# Mutations in an antibody Fv modelled against a CobW/HypB/UreG domain

The target was a CobW/HypB/UreG nucleotide-binding domain-containing protein from Dictyobacter.

Target sequence: MSKVSIVQNILAVNERISNDIHQLLAERQVCTINLMSSAGAGKTTLLEQTIKRLKGRLEIGVIEGDVETSADAERIEAAGAQAVQIITQGTCHLEAHMVQIALNELDLEPLDILFIENVGNLVCPAGWNLGEDLKIVVVSTNRR

Starting Fv, with heavy (H:) and light (L:) chains each numbered sequentially: VH: QVQLLESGAVLARPGTSVKISCKASGFTISDDEMHWVKQRPGQGLEWIGGNNLAHGRIMYDPKFQGRVTITADTSTSTVFMELSSLRSEDTAVYYCARYYLFSLAYWGQGTLVTVSS VL: DIQMTQSPSSLSASVGDRVTITCKASQDIYYVVSWYQQKPEKAPKSLIYYAETLADGVPSRFSGSGSGTDYTLTISSLQPEDFATYYCLQGAYDPSTFGGGTKVEIK

Computed backbone of the complex, before any changes:
Amino acid sequence: MSKVSIVQNILAVNERISNDIHQLLAERQVCTINLMSSAGAGKTTLLEQTIKRLKGRLEIGVIEGDVETSADAERIEAAGAQAVQIITQGTCHLEAHMVQIALNELDLEPLDILFIENVGNLVCPAGWNLGEDLKIVVVSTNRR
Amino acid sequence: QVQLLESGAVLARPGTSVKISCKASGFTISDDEMHWVKQRPGQGLEWIGGNNLAHGRIMYDPKFQGRVTITADTSTSTVFMELSSLRSEDTAVYYCARYYLFSLAYWGQGTLVTVSS
Amino acid sequence: DIQMTQSPSSLSASVGDRVTITCKASQDIYYVVSWYQQKPEKAPKSLIYYAETLADGVPSRFSGSGSGTDYTLTISSLQPEDFATYYCLQGAYDPSTFGGGTKVEIK
């Protein structure tokens, strides 16, 4: 058994699950965005402001990815969206099976948009499809 | 409503081939994934393979040793399974099924293939 | 290939009994397990998908649970129409694999 075969099998499982997630969300007309950045780039703040500006016009859900805490989901709920926290417990990325479990905690029927706020790492998450319609990278302009 | 209608029972000789059809209605097969399942008399279910038409990918269980070919004709909403070099252990009911959201949600009525000399 | 070890292979039960059927996968299948009911000379019928979600029209006495490699189908109060054979299927890895089946018979 080669290392290449093992990696391909794990990603093939993720791809199957992500395809089913995408089908589920598309049938419910939920636009889904995977939001990625390096740590500290301001993803959660951007989401908070986006939710506040869209309040009353669109129904928003958020799946928050974090290595250790639920603090981001609390901020998002306070801004006026449904939120579910995934704690990856050391994994530097989200996987589709984690997203599907989180989706079971959301009321999808009223939603127009679902954001998946990925773990703050630009490298690890890039190879893992989560069922999203598009990926958006947040780049900080405040640091050198 | 989703319906899957399979072709009729077949009596075949060893070493020949059989091609089973499965006509779909109530959904667009070009957007879906269709699977085939074998069940020998008095035995359990055995997965044969699947055709993910939405992504253009076909999968087979290696146990069929390249003897199975799964195809589709989207213009007639029909999927096919051909099994060649028939053996007595290929005597079974063959089901087509629609894969939908993590399961084989819809099934054809089954096609009995009997292989005897 | 993923082996799905389903147990028991058969059981006898009375109407009203609680029935539990298990499937153990040879490796993590990430909740991608579905459960099917089959009556004699009929096609299988989907009961549960993604480990715990009831298919449309399935009575609430059916439930699914589990994680990792270990998954369970439970019938909370067996009814006369529930005497059938039950199968699990893993869909995480190709080829997909069925468990060996569990025949539920009237005691």
């Amino acid at each position: 058994m080669s290392k290449v075969s093992i990696v391909q099998n794990i990603l093939a499982v993720n791809e199957r699950i992500s395809n089913d997630i995408h089908q589920l969300l598309a049938e419910r007309q939920v636009c889904t965005i995977n939001l990625m950045s390096s740590a500290g780039a301001g993803k959660t703040t951007l989401l908070e402001q986006t939710i506040k500006r869209l309040k009353g016009r669109l129904e928003i859900g958020v799946i928050e990815g974090d290595v250790e805490t639920s603090a981001d989901a609390e901020r998002i709920e306070a801004a006026g969206a449904q939120a579910v926290q995934i704690i990856t417990q050391g994994t530097c990325h989200l996987e589709a099976h984690m997203v599907q479990i989180a989706l079971n905690e959301l009321d999808l029927e009223p939603l127009d948009i679902l954001f998946i706020e990925n773990v703050g790492n630009l490298v690890c998450p890039a190879g893992w499809n989560l069922g999203e319609d598009l990926k958006i990278v947040v780049v900080s302009t405040n640091r050198r | 409503q989703v319906q899957l209608l399979e072709s009729g029972a077949v009596l075949a000789r060893p070493g020949t081939s059989v091609k089973i059809s499965c006509k779909a209605s109530g959904f667009t097969i070009s957007d879906d994934e269709m699977h085939w399942v074998k069940q020998r008399p008095g035995q359990g279910l055995e997965w044969i393979g699947g055709n993910n038409l939405a992504h253009g990918r076909i999968m087979y269980d290696p146990k069929f040793q390249g003897r199975v070919t799964i195809t589709a004709d989207t213009s007639t909403s029909t999927v096919f399974m051909e099994l060649s070099s028939l053996r007595s252990e290929d005597t079974a009911v063959y089901y087509c099924a629609r894969y939908y959201l993590f399961s084989l949600a819809y099934w054809g009525q089954g096609t009995l293939v009997t292989v005897s000399s | 290939d993923i082996q799905m070890t389903q147990s028991p292979s058969s059981l006898s039960a009375s109407v009203g009994d609680r029935v539990t059927i298990t499937c153990k996968a040879s490796q993590d299948i990430y909740y991608v397990v579905s459960w099917y009911q089959q009556k004699p000379e009929k096609a299988p019928k989907s009961l549960i998908y993604y480990a715990e979600t009831l298919a449309d029209g399935v009575p609430s006495r059916f439930s699914g649970s589990g994680s990792g490699t270990d998954y369970t189908l439970t019938i909370s109060s067996l009814q006369p129409e529930d005497f059938a054979t039950y199968y699990c299927l893993q869909g995480a890895y190709d080829p997909s694999t069925f468990g060996g089946g569990t025949k539920v018979e009237i005691k």

Every structure described here, and every gain, loss or lack of change in binding, was a computational estimate rather than a measurement.

1. The first variant combined H:leucine 101 to glycine, in CDR-H3, with L:alanine 92 to arginine, in CDR-L3, and ranked far below the starting design, which remained the reference. H:Leu101 had rested against Gln23 and Leu24 of the target (whose residues carry no prefix), while L:Ala92 had only grazed Val13 and Arg16. The variant could not be placed reliably on the target. Glycine may have removed useful hydrophobic contact, and arginine may have brought bulk and like charge too near Arg16, but the two effects could not be separated.

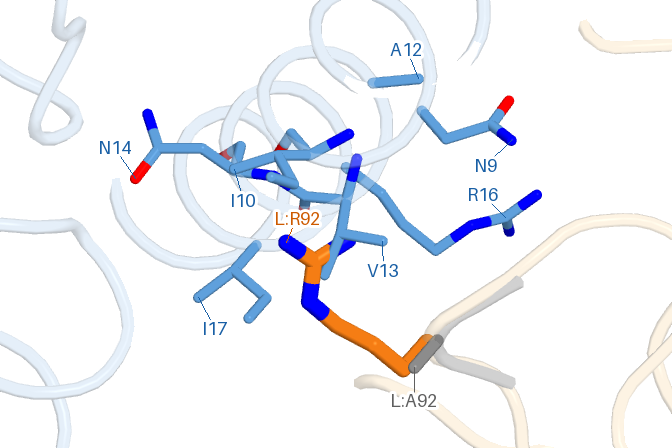
L:alanine 92 to arginine, overlaid on the reference pose near Val13, Arg16 and Ile17, with the old side chain in gray, the new one in orange and target residues in blue. Dashes in these pictures mark polar contacts in a single prediction; the text counts only contacts that most of the models share.

2. Mutation of L:tyrosine 50 to phenylalanine, in CDR-L2, was predicted to improve binding. The tyrosine had made a hydrogen bond to the backbone of His97 and lain against Gln100. Phenylalanine gave up that bond and settled against His97, Gln100 and Ile101. Since only a hydroxyl group was removed, this helical patch appeared to favor close nonpolar contact over the polar bond. The variant became the reference.

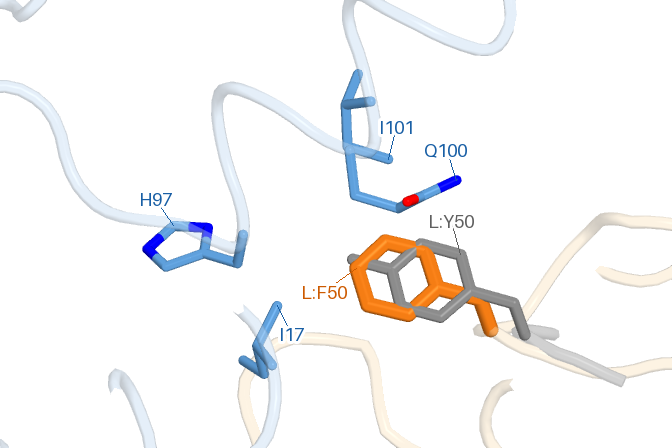
L:tyrosine 50 to phenylalanine, with Ile17, His97, Gln100 and Ile101 of the target.

3. With H:leucine 101 to tyrosine and L:phenylalanine 50 to serine, the Fv was much less likely to bind, by the model, and neither mutation was kept. In the reference, H:Leu101 met Leu24 and L:Phe50 covered His97, Gln100 and Ile101; no dependable arrangement emerged for the variant. Serine was too small to replace the ring's surface, and tyrosine may have fitted poorly where leucine had sat. Either could have accounted for the loss.

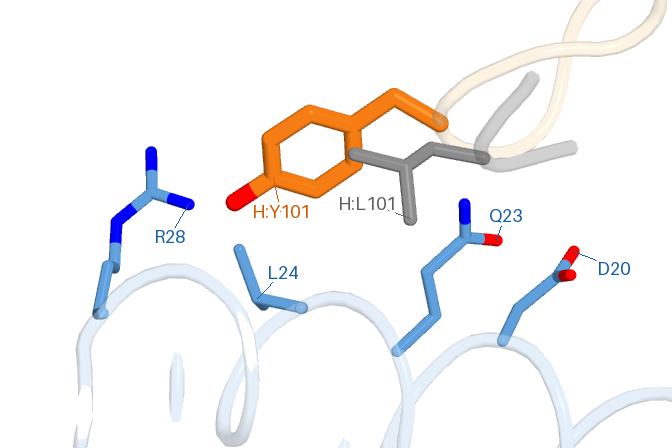
H:leucine 101 to tyrosine, superimposed on the reference pose beside Asp20, Gln23, Leu24 and Arg28.

4. The next variant paired H:methionine 59 to threonine, in CDR-H2, with L:alanine 92 to phenylalanine. It ranked much lower and was discarded. H:Met59 had made no persistent contact with the target, L:Ala92 had only brushed Val13 and Arg16, and the position of the mutated Fv was uncertain. Both large residues placed at L:92 had now accompanied a severe loss, suggesting little room there, although an indirect effect of the threonine was not excluded.

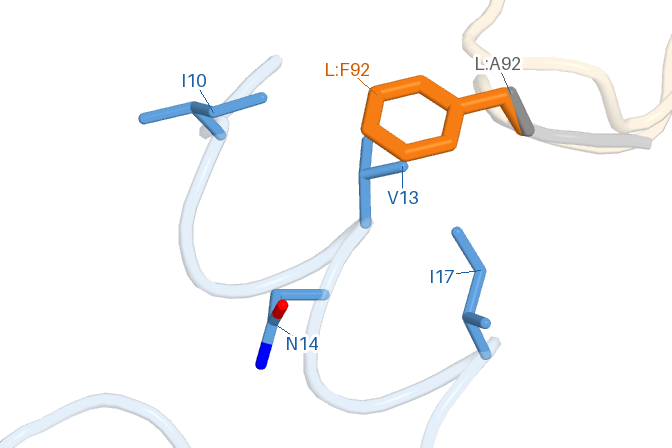
L:alanine 92 to phenylalanine, overlaid on the reference pose with Ile10, Val13, Asn14 and Ile17.

5. Changing L:tyrosine 93 to glycine, in CDR-L3, was predicted to impair binding, so the reference stood. The tyrosine had lain against Gln8 and Val13, whereas glycine maintained no contact. A hydrogen bond appeared elsewhere, between L:Thr53 and Asn104, but evidently did not compensate. The lost aromatic surface was a likely cause, though glycine could also have loosened the loop.

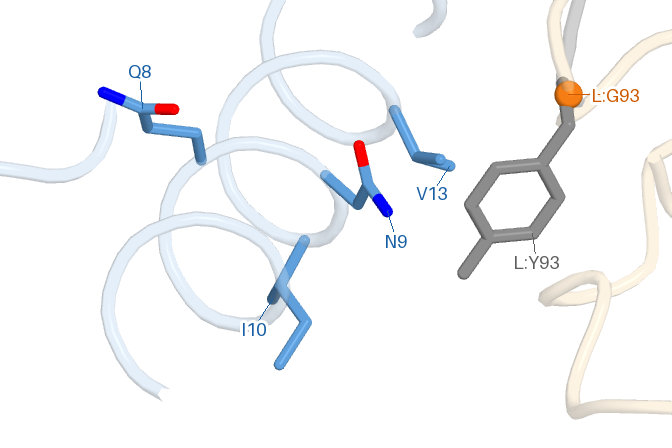
L:tyrosine 93 to glycine, with Gln8, Asn9, Ile10 and Val13.

6. A second mutation at this site, L:tyrosine 93 to serine, also ranked lower and was set aside. Serine did not preserve the contacts with Gln8 and Val13, and L:Phe50 lost touch with Ile101. Because serine has a hydroxyl and restrains the backbone more than glycine does, the shared result pointed to the missing ring as the cause.

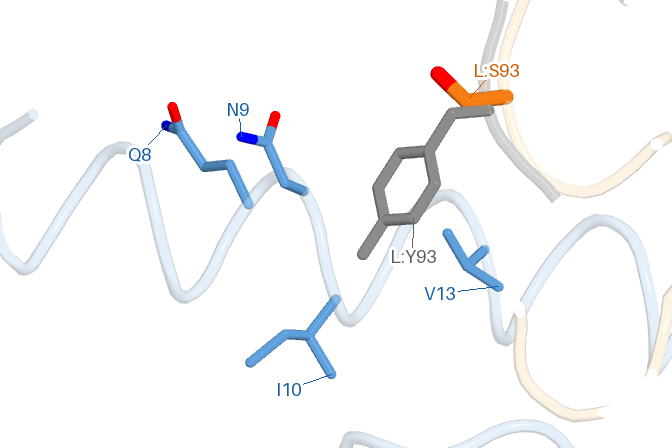
L:tyrosine 93 to serine, shown beside Gln8, Asn9, Ile10 and Val13.

7. Together, H:aspartate 32 to tyrosine, in CDR-H1, and H:tyrosine 99 to arginine, in CDR-H3, made the Fv more likely to bind, by the model. H:Asp32 had scarcely reached Gln23, but the larger tyrosine lay against it. H:Tyr99 had contacted Asp20 and hydrogen-bonded to it; arginine formed a salt bridge with that carboxylate and also lay alongside the similarly charged Arg16. The backbone hydrogen bond from H:Phe102 to Asp20 was lost. The new charge pair and added surface plausibly outweighed that loss and any repulsion, though their separate shares were unknown. Both mutations entered the reference.

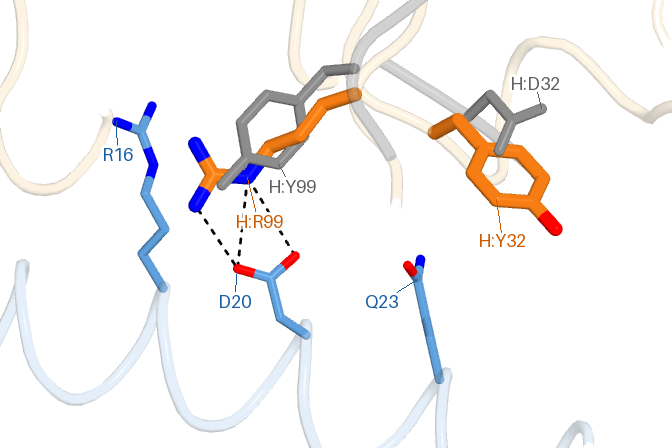
H:tyrosine 99 to arginine and H:aspartate 32 to tyrosine, with Arg16, Asp20 and Gln23.

8. Introducing H:tyrosine 100 to arginine, in CDR-H3, along with L:alanine 92 to lysine was predicted to impair binding severely, and the reference was unchanged. H:Tyr100 had offered Glu27 both a ring surface and a hydrogen bond. Arginine might in principle have paired with that glutamate, but the model found no trustworthy placement for the complex. Lysine again put a long, positive side chain where L:Ala92 had skimmed Val13 and Arg16, so the loss could not be assigned to H:Arg100.

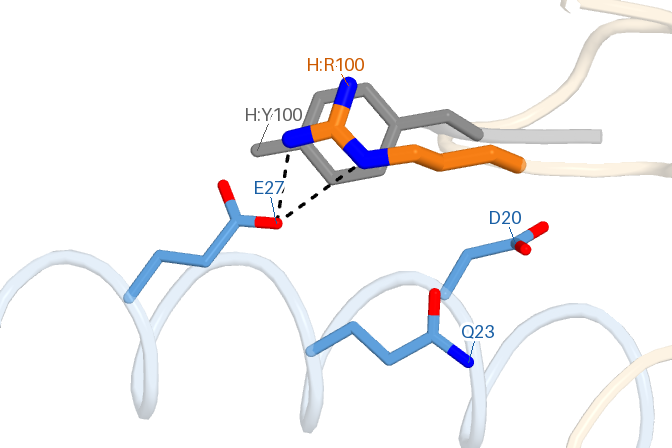
H:tyrosine 100 to arginine, with Asp20, Gln23 and Glu27.

9. The combination of H:asparagine 52 to tyrosine, in CDR-H2, and L:glutamate 52 to threonine, in CDR-L2, ranked higher and was adopted as the reference. H:Asn52 had formed no lasting contact, whereas the longer tyrosine hydrogen-bonded to Gln23. On the light chain, a marginal contact between L:Glu52 and Asn104 disappeared with threonine. H:Phe102 regained its backbone hydrogen bond to Asp20, and L:Tyr93 acquired one to Arg16. The bond to Gln23 offered the most direct explanation, but neither mutation was examined alone.

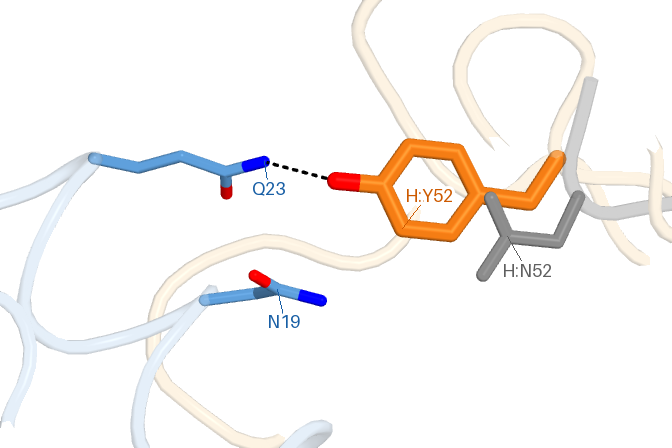
H:asparagine 52 to tyrosine, with Asn19 and Gln23.

10. A variant carrying H:phenylalanine 102 to threonine, in CDR-H3, and L:tyrosine 31 to leucine, in CDR-L1, was less likely to bind, by the model, and was not retained. H:Phe102 had bridged two target helices, touching Ile17, Asp20 and Gln100, with its backbone bonded to Asp20. Threonine kept only the side-chain contact with Asp20, while L:Leu31 met Ile101 as the tyrosine had. H:Tyr52 gained contact with Asn19, and L:Tyr93 lost its backbone bond to Arg16. Loss of the bridging ring seemed the likelier cause, although it was not isolated.

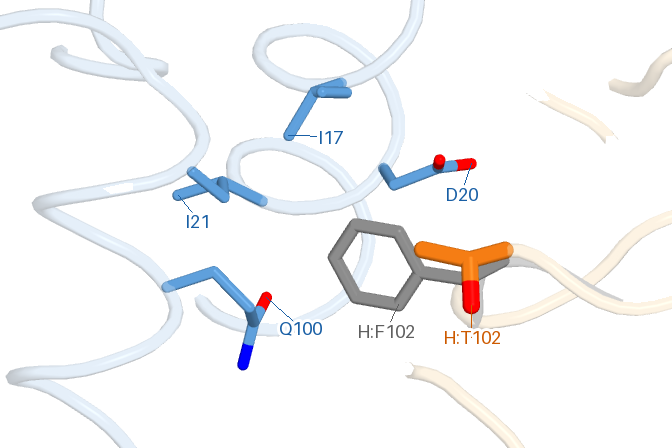
H:phenylalanine 102 to threonine, with Ile17, Asp20, Ile21 and Gln100.

11. Pairing H:histidine 35 to tyrosine, in CDR-H1, with the reversion L:phenylalanine 50 to tyrosine gave a far lower rank, and both were dropped. Residue H:35 only grazed Arg16 in either form. L:Tyr50 left His97 and Ile101, lying instead against Ile17, Asp20 and Gln100 and hydrogen-bonding to Asp20. H:Phe102 lost Ile17 and its backbone bond to Asp20, and H:Tyr32 lost Gln23, while H:Tyr100 met Gln23 and H:Leu101 met Asp20. These exchanges suggested a shifted interface. The direction agreed with variant 2, but the size of the loss might also have reflected crowding by H:Tyr35.

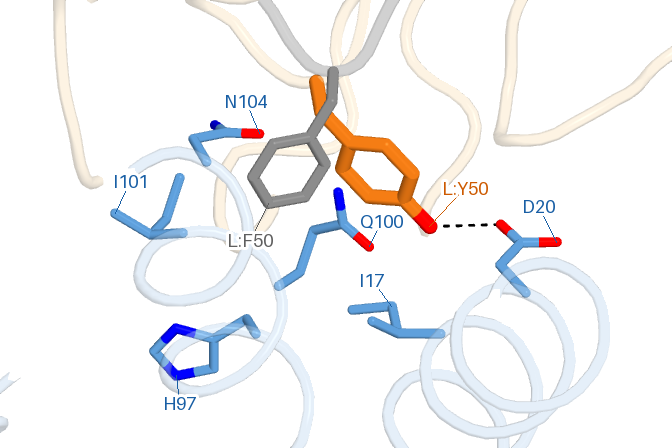
L:phenylalanine 50 to tyrosine, with Ile17, Asp20, His97, Gln100, Ile101 and Asn104.

12. Mutation of L:tyrosine 93 to phenylalanine left predicted binding essentially unchanged, and the reference kept its tyrosine. Phenylalanine preserved the contact with Val13, although the backbone hydrogen bond to Arg16 was no longer seen. Read alongside the glycine and serine variants, this implied that the ring mattered and the hydroxyl contributed little.

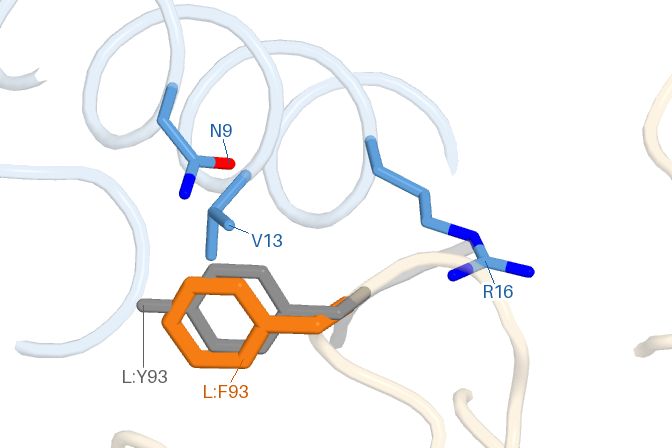
L:tyrosine 93 to phenylalanine, with Asn9, Val13 and Arg16.

13. When H:arginine 99 to glutamine was combined with L:glycine 91 to glutamate, in CDR-L3, the Fv ranked far below the reference and was rejected. The neutral glutamine gave up both the salt bridge to Asp20 and the contact with Arg16. L:Glu91 retained the glycine's backbone hydrogen bond to Arg16 but added no salt bridge. Also lost were the backbone bonds from H:Asp31 to Gln23 and from H:Phe102 to Asp20, and the contact of L:Phe50 with Ile101. Leaving Asp20 without its partners probably contributed, as might strain from replacing a glycine.

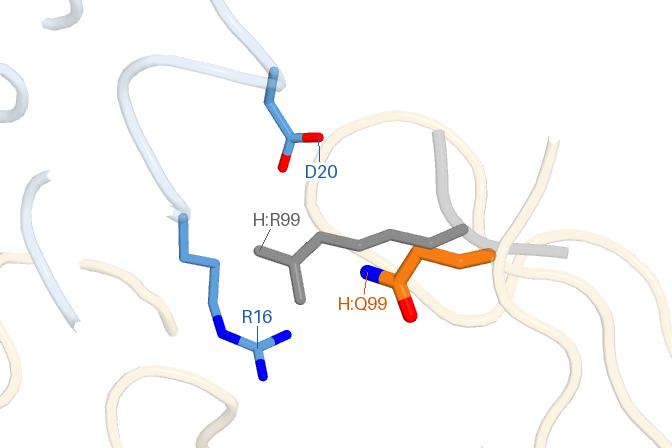
H:arginine 99 to glutamine, with Arg16 and Asp20.

14. On its own, L:phenylalanine 50 to arginine was predicted to impair binding and was not carried forward. Arginine abandoned His97 and Ile101, lay against Leu24 and Gln100, and hydrogen-bonded to Asn104 and to both the side chain and backbone of Gln100. The heavy chain's contacts changed too: H:His55 reached Glu15, and H:Tyr100 and the H:Leu101 backbone replaced H:Tyr32 and the H:Asp31 backbone at Gln23. H:Phe102 lost Ile17. As in variant 2, polar bonds from this position seemed a poor exchange for nonpolar contact.

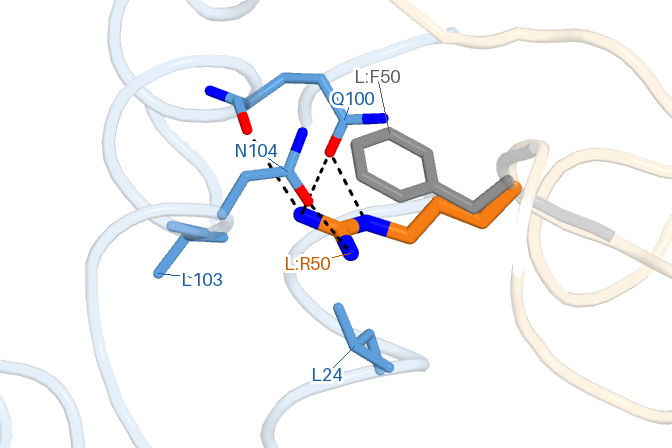
L:phenylalanine 50 to arginine, with the reference binder overlaid on the variant's pose near Leu24, Gln100, Leu103 and Asn104.

15. The variant with L:phenylalanine 50 to aspartate and L:glycine 91 to alanine was far less likely to bind, by the model. Aspartate touched and hydrogen-bonded to Gln100 but no longer covered His97 or Ile101. L:Ala91 kept the backbone bond to Arg16, while the backbone bonds from H:Phe102 to Asp20 and from L:Tyr93 to Arg16 disappeared. A short, charged residue was probably ill suited to the patch around Ile101, although the added methyl group at L:91 could have contributed. The reference was retained.

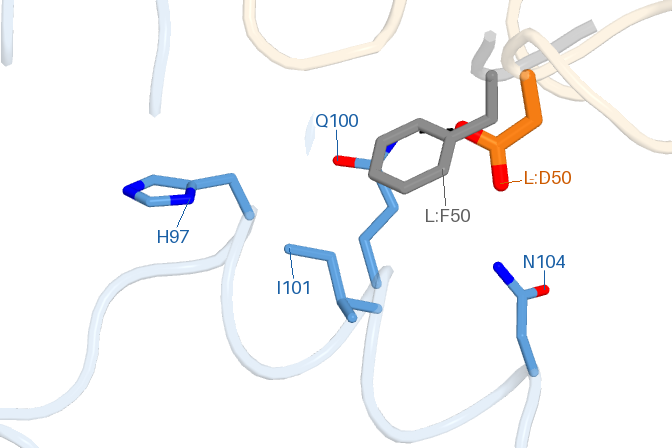
L:phenylalanine 50 to aspartate, with His97, Gln100, Ile101 and Asn104.

The best design overall was variant 9, which ranked far above the starting Fv and had a confidently predicted interface. It carried H:Tyr32, H:Tyr52, H:Arg99, L:Phe50 and L:Thr52.

Final sequence: VH: QVQLLESGAVLARPGTSVKISCKASGFTISDYEMHWVKQRPGQGLEWIGGNYLAHGRIMYDPKFQGRVTITADTSTSTVFMELSSLRSEDTAVYYCARRYLFSLAYWGQGTLVTVSS VL: DIQMTQSPSSLSASVGDRVTITCKASQDIYYVVSWYQQKPEKAPKSLIYFATTLADGVPSRFSGSGSGTDYTLTISSLQPEDFATYYCLQGAYDPSTFGGGTKVEIK

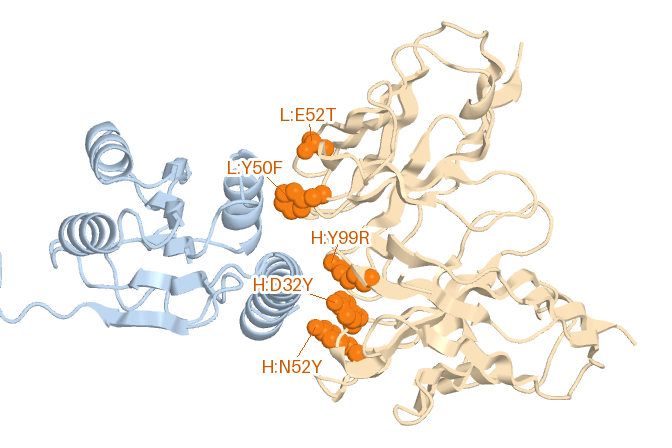
The whole final complex, with the target in pale blue, the binder in pale orange and the side chains that differ from the start as orange spheres.

The predictions favored a binder that met the target's polar helix face with complementary groups. Arg16 formed salt bridges with H:Glu33 and L:Asp94 and hydrogen bonds with the backbone of L:Gly91 and L:Tyr93. Asp20 was served by a positive side chain at H:99, Gln23 by tyrosines at H:32 and H:52 and the H:Asp31 backbone, and Glu27 by H:Tyr100. The neighboring, more hydrophobic surface called for aromatic or aliphatic residues: H:Phe102 between Ile17 and Gln100, H:Leu101 against Leu24, and L:Tyr30, L:Tyr31 and L:Val32 over Val13, His97, Ile101 and Ile17.

The clearest preferences, from single mutations, were for phenylalanine over tyrosine or arginine at L:50 and for an aromatic ring over a small residue at L:93. More tentatively, because the evidence came from paired mutations, the predictions argued against enlarging L:Gly91 or L:Ala92, replacing H:Tyr100 or H:Leu101, shrinking H:Phe102, or removing the charge at H:99. Across the series, they favored added polar bonds when the nonpolar contacts with Val13, Ile17 and Ile101 stayed intact.